# Reading the interface of a minibinder for guanylate kinase

The target is guanylate kinase from Calditrichota.

Target sequence: MKFKSPYIVFSAPSGGGKTTIVKTLNARHPETVISVSATTRPIRPNEKDGVDYYFLDKETFEKYIEQGKFLEYEQVHGNYYGTLKEVVERHTAEGKTVLFDIDVNGALSIKKHYPQAILIFLKPPSEQVLIERLKKRKTETEETIRKRLARLPYEYQQAEKFDYIVINDDLEKTIKEIETIILAEK

Starting minibinder sequence: DEAREYREGLRALTAWMEFLMDQRRKGLSDFSQAELRSLLRQFTKVFFSPSQAEGVFREFKRRFLGE

Computed backbone of the complex, before any changes:
Amino acid sequence: MKFKSPYIVFSAPSGGGKTTIVKTLNARHPETVISVSATTRPIRPNEKDGVDYYFLDKETFEKYIEQGKFLEYEQVHGNYYGTLKEVVERHTAEGKTVLFDIDVNGALSIKKHYPQAILIFLKPPSEQVLIERLKKRKTETEETIRKRLARLPYEYQQAEKFDYIVINDDLEKTIKEIETIILAEK
Amino acid sequence: DEAREYREGLRALTAWMEFLMDQRRKGLSDFSQAELRSLLRQFTKVFFSPSQAEGVFREFKRRFLGE
């Protein structure tokens, strides 16, 4: 099965089910690979370098920034996160289609580097549904919910620049809609 | 710190109301005044303490909904 682009980029509001969508697509399409980000966050005991992240020290990460090696990067709570261009290009050279699971700003940076990239924003069915979903999560504090909701207007505005907006309500329906978007005929 | 959280709440609620009004202006949504009022009340409860919420709701209702 052929893809319309070797670069398929997903963004969603935090907690919007993006990880499940990306993992399901990867499992169903063996010619895909999920992009592994680089980070300066310390590796955790249950993580593996090159699998969960490429774990770099800060000096190396900053050197790579100066050398232009990142397609996108950002700093979150004192740690860098980014996408290495050479890793993505190695995958495409091997004939893989790269699935990205990244923030809206990172997605727009990918599009700038690769104009053929397909950017898909996964949107909840309504703002009330999103609030209800966030409140049902056992691990969500009121502060976390507030922060996620405060950022959403910005994320929705950036999503207007995306190629597609897909309502993420039913998993199977969402996957089929995405497949219609990203797969070539036949 | 409480003053900072209050200002952050005002910025967040303003951003939401500006976004919702813009979506309706562009024809990208068909929210009624009643639906916008309900969302405004719900967001106000998220961003502000119970003691602050009614005053903020009244001010934003007047400012954004003309009520």
């Amino acid at each position: 099965m052929k893809f319309k682009s070797p670069y398929i980029v997903f963004s969603a509001p935090s907690g919007g089910g993006k990880t499940t969508i990306v993992k399901t697509l990867n499992a169903r399409h063996p010619e895909t690979v999920i992009s592994v980000s680089a980070t300066t966050r310390p590796i955790r005991p249950n993580e593996k370098d090159g699998v969960d992240y490429y774990f770099l020290d800060k000096e190396t990460f900053e050197k790579y920034i100066e050398q232009g090696k990142f397609l996108e990067y950002e700093q979150v709570h004192g740690n860098y996160y980014g996408t290495l261009k050479e890793v993505v290009e190695r995958h495409t050279a091997e004939g893989k289609t790269v699935l990205f699971d990244i923030d809206v700003n990172g997605a727009l940076s990918i599009k700038k580097h690769y104009p053929q990239a397909i950017l898909i924003f996964l949107k909840p069915p309504s703002e009330q549904v999103l609030i209800e979903r966030l409140k049902k999560r056992k691990t969500e504090t009121e502060e976390t919910i507030r922060k996620r909701l405060a950022r959403l207007p910005y994320e929705y505005q950036q999503a207007e620049k995306f190629d597609y907006i897909v309502i993420n309500d039913d998993l199977e329906k969402t996957i089929k809609e995405i497949e219609t978007i990203i797969l070539a005929e036949k | 710190d409480e003053a900072r959280e209050y200002r952050e709440g005002l910025r967040a609620l303003t951003a939401w109301m500006e976004f919702l009004m813009d979506q309706r202006r562009k024809g990208l949504s068909d929210f009624s005044q009643a639906e916008l009022r309900s969302l405004l009340r719900q967001f106000t409860k998220v961003f502000f303490s119970p003691s602050q919420a009614e005053g903020v709701f009244r001010e934003f209702k007047r400012r954004f909904l003309g009520e």

Every structure here is computed rather than measured, as is every verdict on whether a mutation strengthens binding, weakens it or leaves it alone.

## Helix 2 and the target surface around Ile131

The first variant carries Phe43→Trp in the binder's second helix, and it is predicted to diminish binding sharply. The comparison is always with the parent, meaning the best design so far, which here is the starting sequence. In the parent, Phe43 rests against the target's Glu127 and Ile131. With tryptophan, the binder cannot be placed on the target with confidence, so there are no reliable new contacts to examine. One plausible reading is that the double ring is too bulky for the space beside Ile131. Phe43 stays.

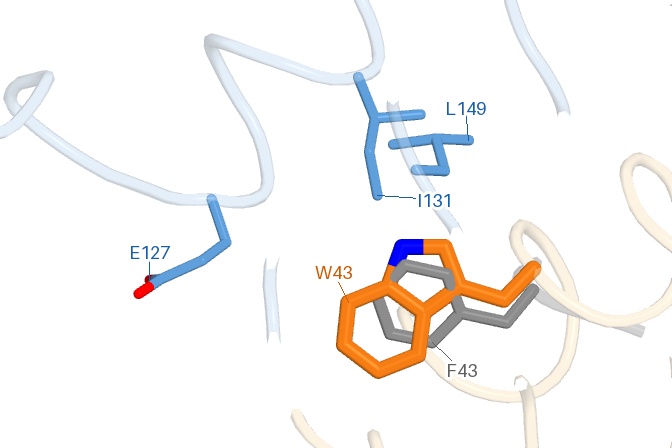
Phe43→Trp, with the old side chain in gray, the new one in orange and the target's Glu127, Ile131 and Leu149 in blue. In every panel, a dashed line is a polar contact in that particular model; the text follows the consensus of the predictions, so the two can differ.

At the same position, Phe43→Arg is also expected to hurt badly. A positive side chain might seem a natural partner for the target's Glu127, but no dependable complex emerges to support that pairing. The mutation puts a charged group where a nonpolar ring covered Ile131, and drawing a charge out of water onto such a surface is probably costly. The parent is unchanged.

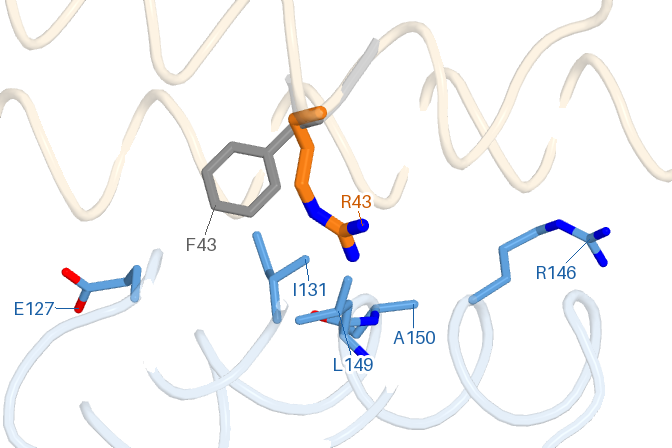
Phe43→Arg, overlaid on the parent's pose, with the target's Glu127, Ile131, Arg146, Leu149 and Ala150.

One helical turn earlier, Leu39→Phe is predicted to diminish binding, plainly though less severely. The binder's Leu39 lies against Gln128 of the target, whereas the variant's position on the target is uncertain. Both side chains are hydrophobic, which suggests a problem of shape: a broad, rigid ring may not settle where the smaller, branched leucine does. Leucine is kept.

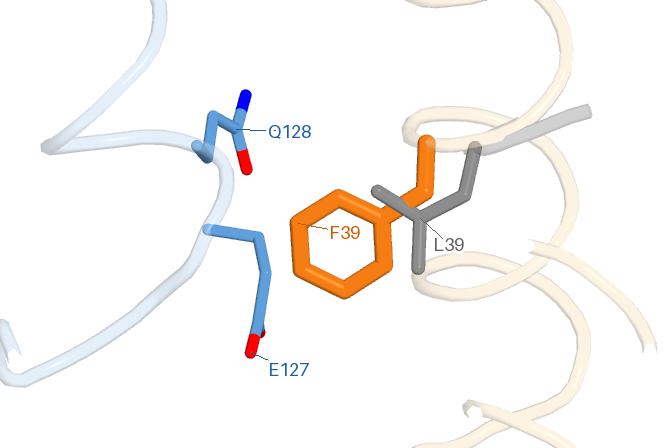
Leu39→Phe beside the target's Glu127 and Gln128.

A large loss of binding is predicted for Phe43→Lys. The ring that met the target's Glu127 and Ile131 is gone, and no trustworthy arrangement of the two proteins is found. Lysine is slender and flexible, so bulk is a less likely explanation than it is for tryptophan. Together with arginine, it suggests that nonpolar contact with Ile131 matters more at this position than a charge opposite Glu127. The mutation is dropped.

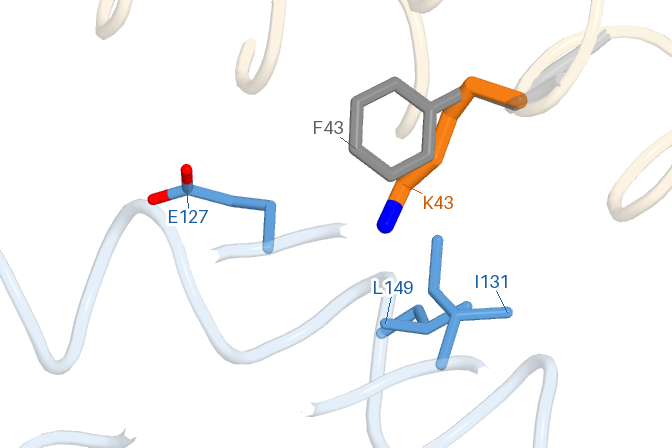
Phe43→Lys, superimposed on the parent's pose, near the target's Glu127, Ile131 and Leu149.

## The two helices and the loop between them

In the binder's first helix, Phe19→Val is expected to hurt considerably. The parent's Phe19 leans on the target's Tyr156, one aromatic ring against another. The valine variant has no well-defined binding mode. Valine is probably too short to reproduce that contact, and its branching close to the backbone also makes it a relatively poor helix former. Phe19 remains.

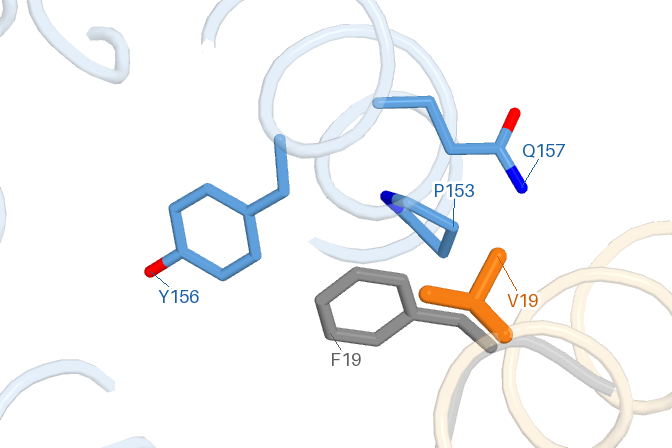
Phe19→Val, laid over the parent's pose, with the target's Pro153, Tyr156 and Gln157.

In the binder's loop, Phe31→Lys is predicted to boost binding greatly. Phe31 only grazes the target's Glu127, while lysine forms a salt bridge with it. Elsewhere, the binder's Phe43 picks up a contact with the target's Leu149 in this model. The likely source of the gain is that a hydrophobic ring doing little beside an acidic group gives way to a complementary charge. Placement matters: positions 31 and 43 both lie near Glu127, but at 31 lysine displaces almost no existing contact. This variant becomes the parent.

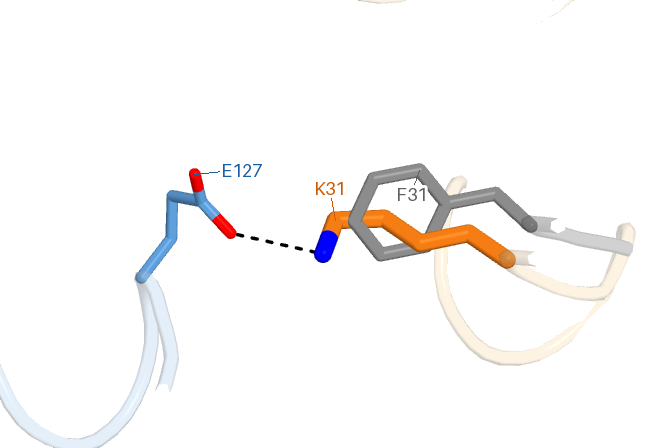
Phe31→Lys next to the target's Glu127.

The double mutation Leu39→Pro/Phe47→Tyr, in helix 2, is expected to hurt severely. In the new parent, Leu39 touches the target's Glu127 and Gln128, and Phe47 sits against its Arg146, Leu149 and Ala150. The variant yields no credible complex. Proline lacks the backbone NH that a helix uses for hydrogen bonding, and tyrosine brings a hydroxyl to a largely nonpolar contact. Either could be responsible, and this variant cannot separate them. Neither is carried forward.

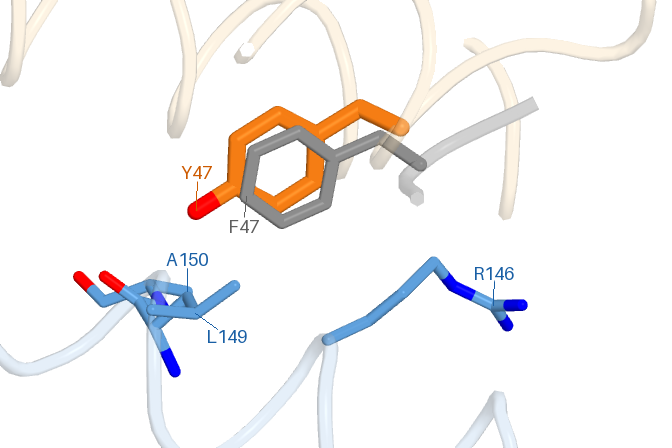
Phe47→Tyr with the target's Arg146, Leu149 and Ala150.

## Helix 1 along the target's Leu149 to Glu160

Lys26→Arg, near the end of the binder's first helix, is expected to help. Although Lys26 pairs with the target's Glu160 in the starting model, it holds no consistent contact with the target in the current parent. Arginine does form a salt bridge with Glu160. Because the charge is the same, the benefit probably comes from geometry: arginine reaches a little farther, and its flat guanidinium group is well shaped to meet a carboxylate. Arg26 joins Lys31 in the parent.

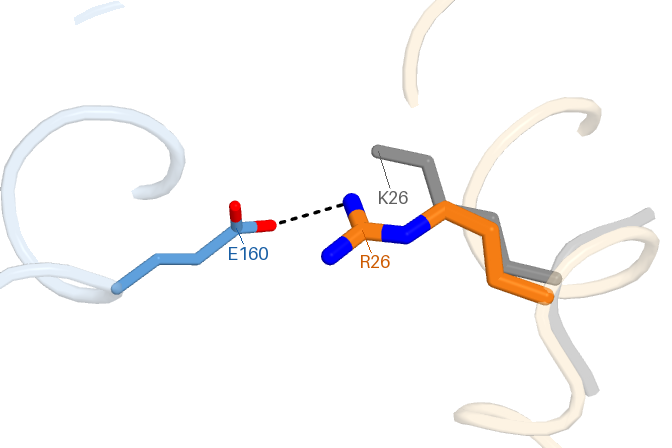
Lys26→Arg and the target's Glu160.

Trp16→Phe is predicted to diminish binding steeply. The binder's Trp16 nestles among the target's Glu127, Leu152, Pro153 and Tyr156, and it makes a hydrogen bond to the backbone of Leu149. With phenylalanine, the binder's placement becomes unreliable. Phenylalanine is still aromatic, but it covers less surface and has no ring NH to donate to a backbone carbonyl. The site may need tryptophan's size, its hydrogen bond or both, and Trp16 is retained.

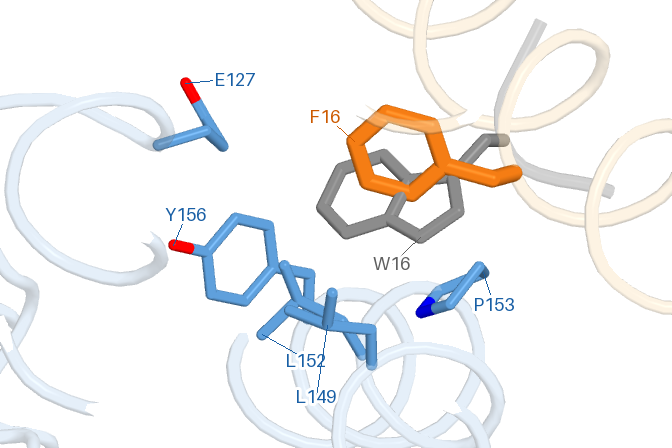
Trp16→Phe among the target's Glu127, Leu149, Leu152, Pro153 and Tyr156.

For Trp16→Lys/Arg26→His, the prediction is much weaker binding. The variant removes both the indole ring beside the target's Leu152 and Pro153 and the arginine that pairs with its Glu160, and no convincing bound structure results. Lysine cannot offer a broad, flat surface, while histidine is shorter than arginine and mostly uncharged at neutral pH. The preceding variant suggests that losing tryptophan could be enough by itself, but the share due to histidine is unknown. The parent keeps both residues.

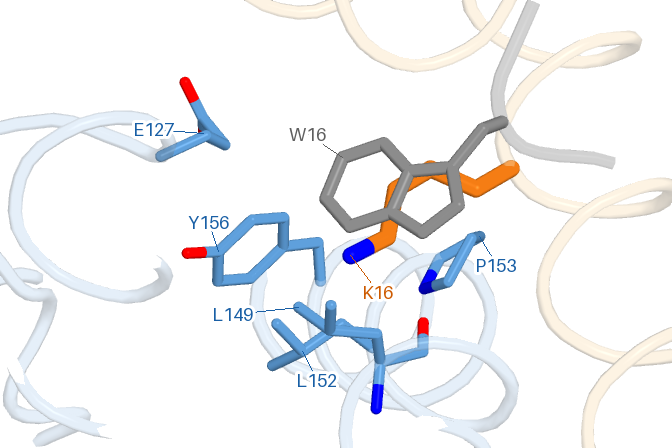
Trp16→Lys, set onto the parent's pose, with the target's Glu127, Leu149, Leu152, Pro153 and Tyr156.

Phe19→Gln is expected to hurt a great deal. In this parent, Phe19 contacts both Tyr156 and Gln157 of the target. Glutamine still reaches Tyr156 but loses Gln157, and a hydrogen bond from the binder's Gln23 to the target's Glu160 disappears too. Simply touching Tyr156 seems insufficient: a flexible polar side chain is probably a poor substitute for a ring, and the effects appear to extend to the next turn of the helix. The variant is set aside.

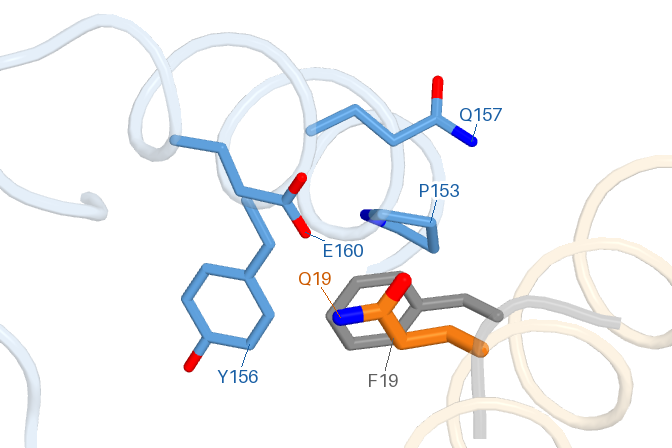
Phe19→Gln with the target's Pro153, Tyr156, Gln157 and Glu160.

With Phe19→Met, binding is again predicted to diminish markedly. Methionine keeps contact with the target's Tyr156 and trades Gln157 for Pro153, and the hydrogen bond between the binder's Gln23 and the target's Glu160 is once more lost. Methionine is hydrophobic and fairly large, so those properties alone do not seem to satisfy this position. What it shares with valine and glutamine is the lack of a flat aromatic ring. The parent stands.

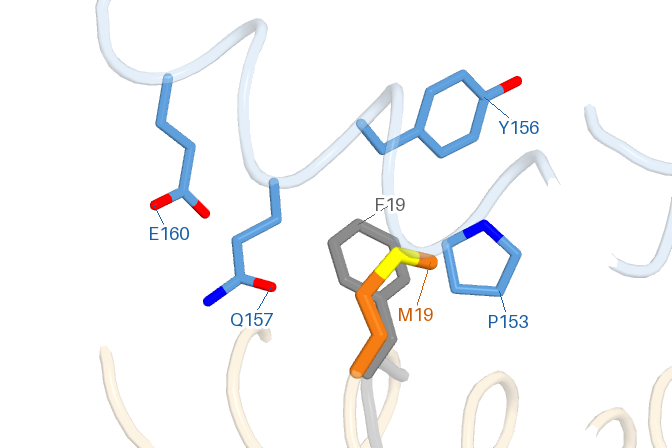
Phe19→Met alongside the target's Pro153, Tyr156, Gln157 and Glu160.

Phe19→Tyr is predicted to leave binding about the same. Tyrosine lies against the target's Tyr156 as phenylalanine does, though without the contact to Gln157. This supports the idea that the ring is the important feature, and it suggests that losing Gln157 does not by itself explain the glutamine and methionine results. The added hydroxyl brings no evident advantage, so the parent keeps Phe19.

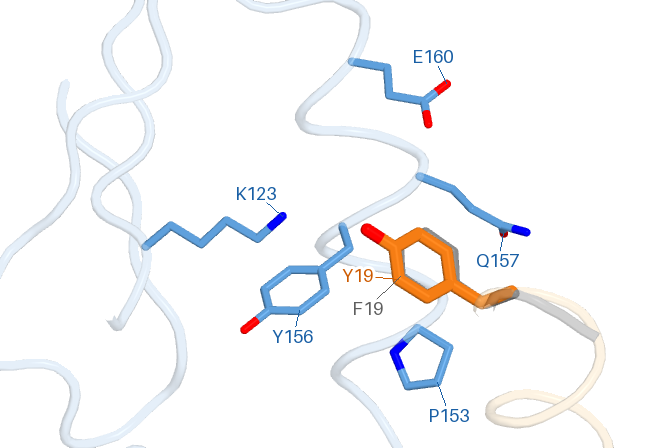
Phe19→Tyr with the target's Lys123, Pro153, Tyr156, Gln157 and Glu160.

## The hydrophobic face across both helices

The combination Phe19→Tyr/Phe43→Leu is predicted to boost binding. Tyr19 again meets the target's Tyr156 without Gln157. Leu43 keeps the contact with the target's Ile131 and gives up Glu127, while the binder's Trp16 no longer touches Tyr156. Since Phe19→Tyr alone makes little difference in the same parent, the gain probably comes from Leu43, although leucine is tested only in tyrosine's company.

The contacts show only losses and so do not explain the improvement. A compact nonpolar side chain may simply fit better against Ile131, an inference consistent with the results for tryptophan, arginine and lysine at position 43. Both mutations pass into the parent.

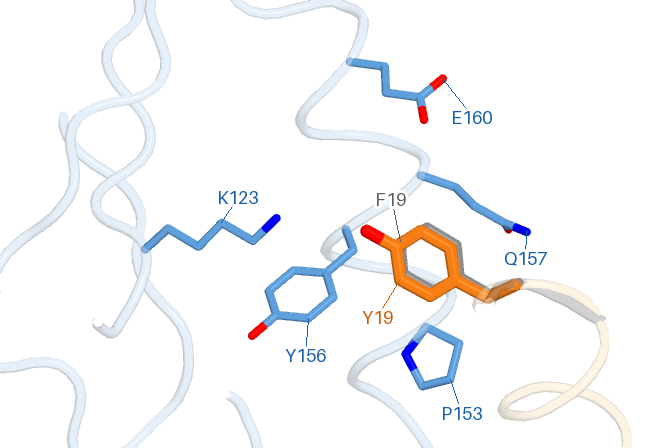
Phe19→Tyr in the double variant, with the target's Lys123, Pro153, Tyr156, Gln157 and Glu160.

Trp16→Asp/Tyr19→Val is expected to hurt heavily. In the parent, Trp16 touches the target's Glu127, Leu152 and Pro153 and hydrogen-bonds to the Leu149 backbone, while Tyr19 covers Tyr156. Without these rings, the modelling settles on no reliable complex. Aspartate is short and would put a negative charge near Glu127, and valine at position 19 has already fared poorly alone in an earlier parent. Both mutations may contribute, and neither is kept.

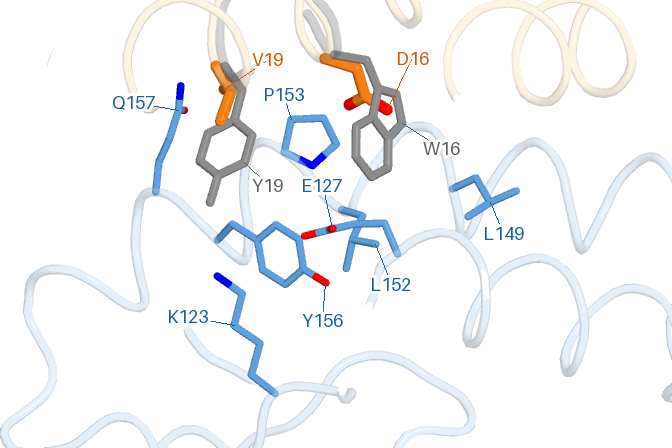
Trp16→Asp/Tyr19→Val, overlaid on the parent's pose, with target residues including Glu127, Leu149, Leu152, Pro153 and Tyr156.

## The whole interface

The best design overall carries Phe19→Tyr/Lys26→Arg/Phe31→Lys/Phe43→Leu. It is predicted to bind far better than the starting design, and its interface is modelled with confidence.

Final sequence: DEAREYREGLRALTAWMEYLMDQRRRGLSDKSQAELRSLLRQLTKVFFSPSQAEGVFREFKRRFLGE

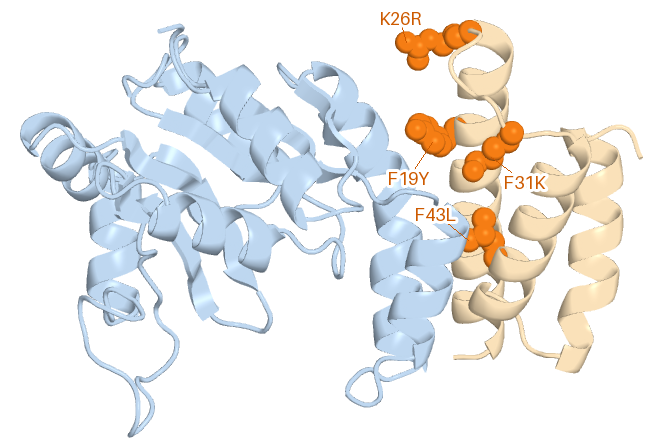
The whole final complex, with the target in pale blue, the binder in pale orange and the side chains that differ from the start as orange spheres.

The predictions favor a binder that lays a hydrophobic face across the target's helices and flanks it with positive charges. On binder helix 1, they favor tryptophan at position 16, where it can cover the target's Leu152 and Pro153 and hydrogen-bond to the Leu149 backbone. Even phenylalanine is a poor substitute. Position 19 calls for an aromatic ring against the target's Tyr156: phenylalanine and tyrosine both serve, whereas valine, glutamine and methionine are best avoided.

On helix 2, the favored residue at position 43 is nonpolar and moderate in size, with leucine against the target's Ile131 faring best, at least alongside Tyr19. Tryptophan and positive charges are strongly disfavored there. Leucine is preferred to phenylalanine at position 39, and proline at 39 combined with tyrosine at 47 should be avoided. The binder's Val46 and Phe47 meet the target around Arg146 and Leu149, and its small Ala12 and Ala15 on helix 1 touch Ala150 and Pro153, respectively, although no variant isolates their contributions.

Positive charge is favored where it reaches an acidic target residue without displacing a substantial hydrophobic contact. That means lysine at loop position 31 for the target's Glu127, and arginine in preference to lysine at position 26 for its Glu160, which also accepts a hydrogen bond from the binder's Gln23.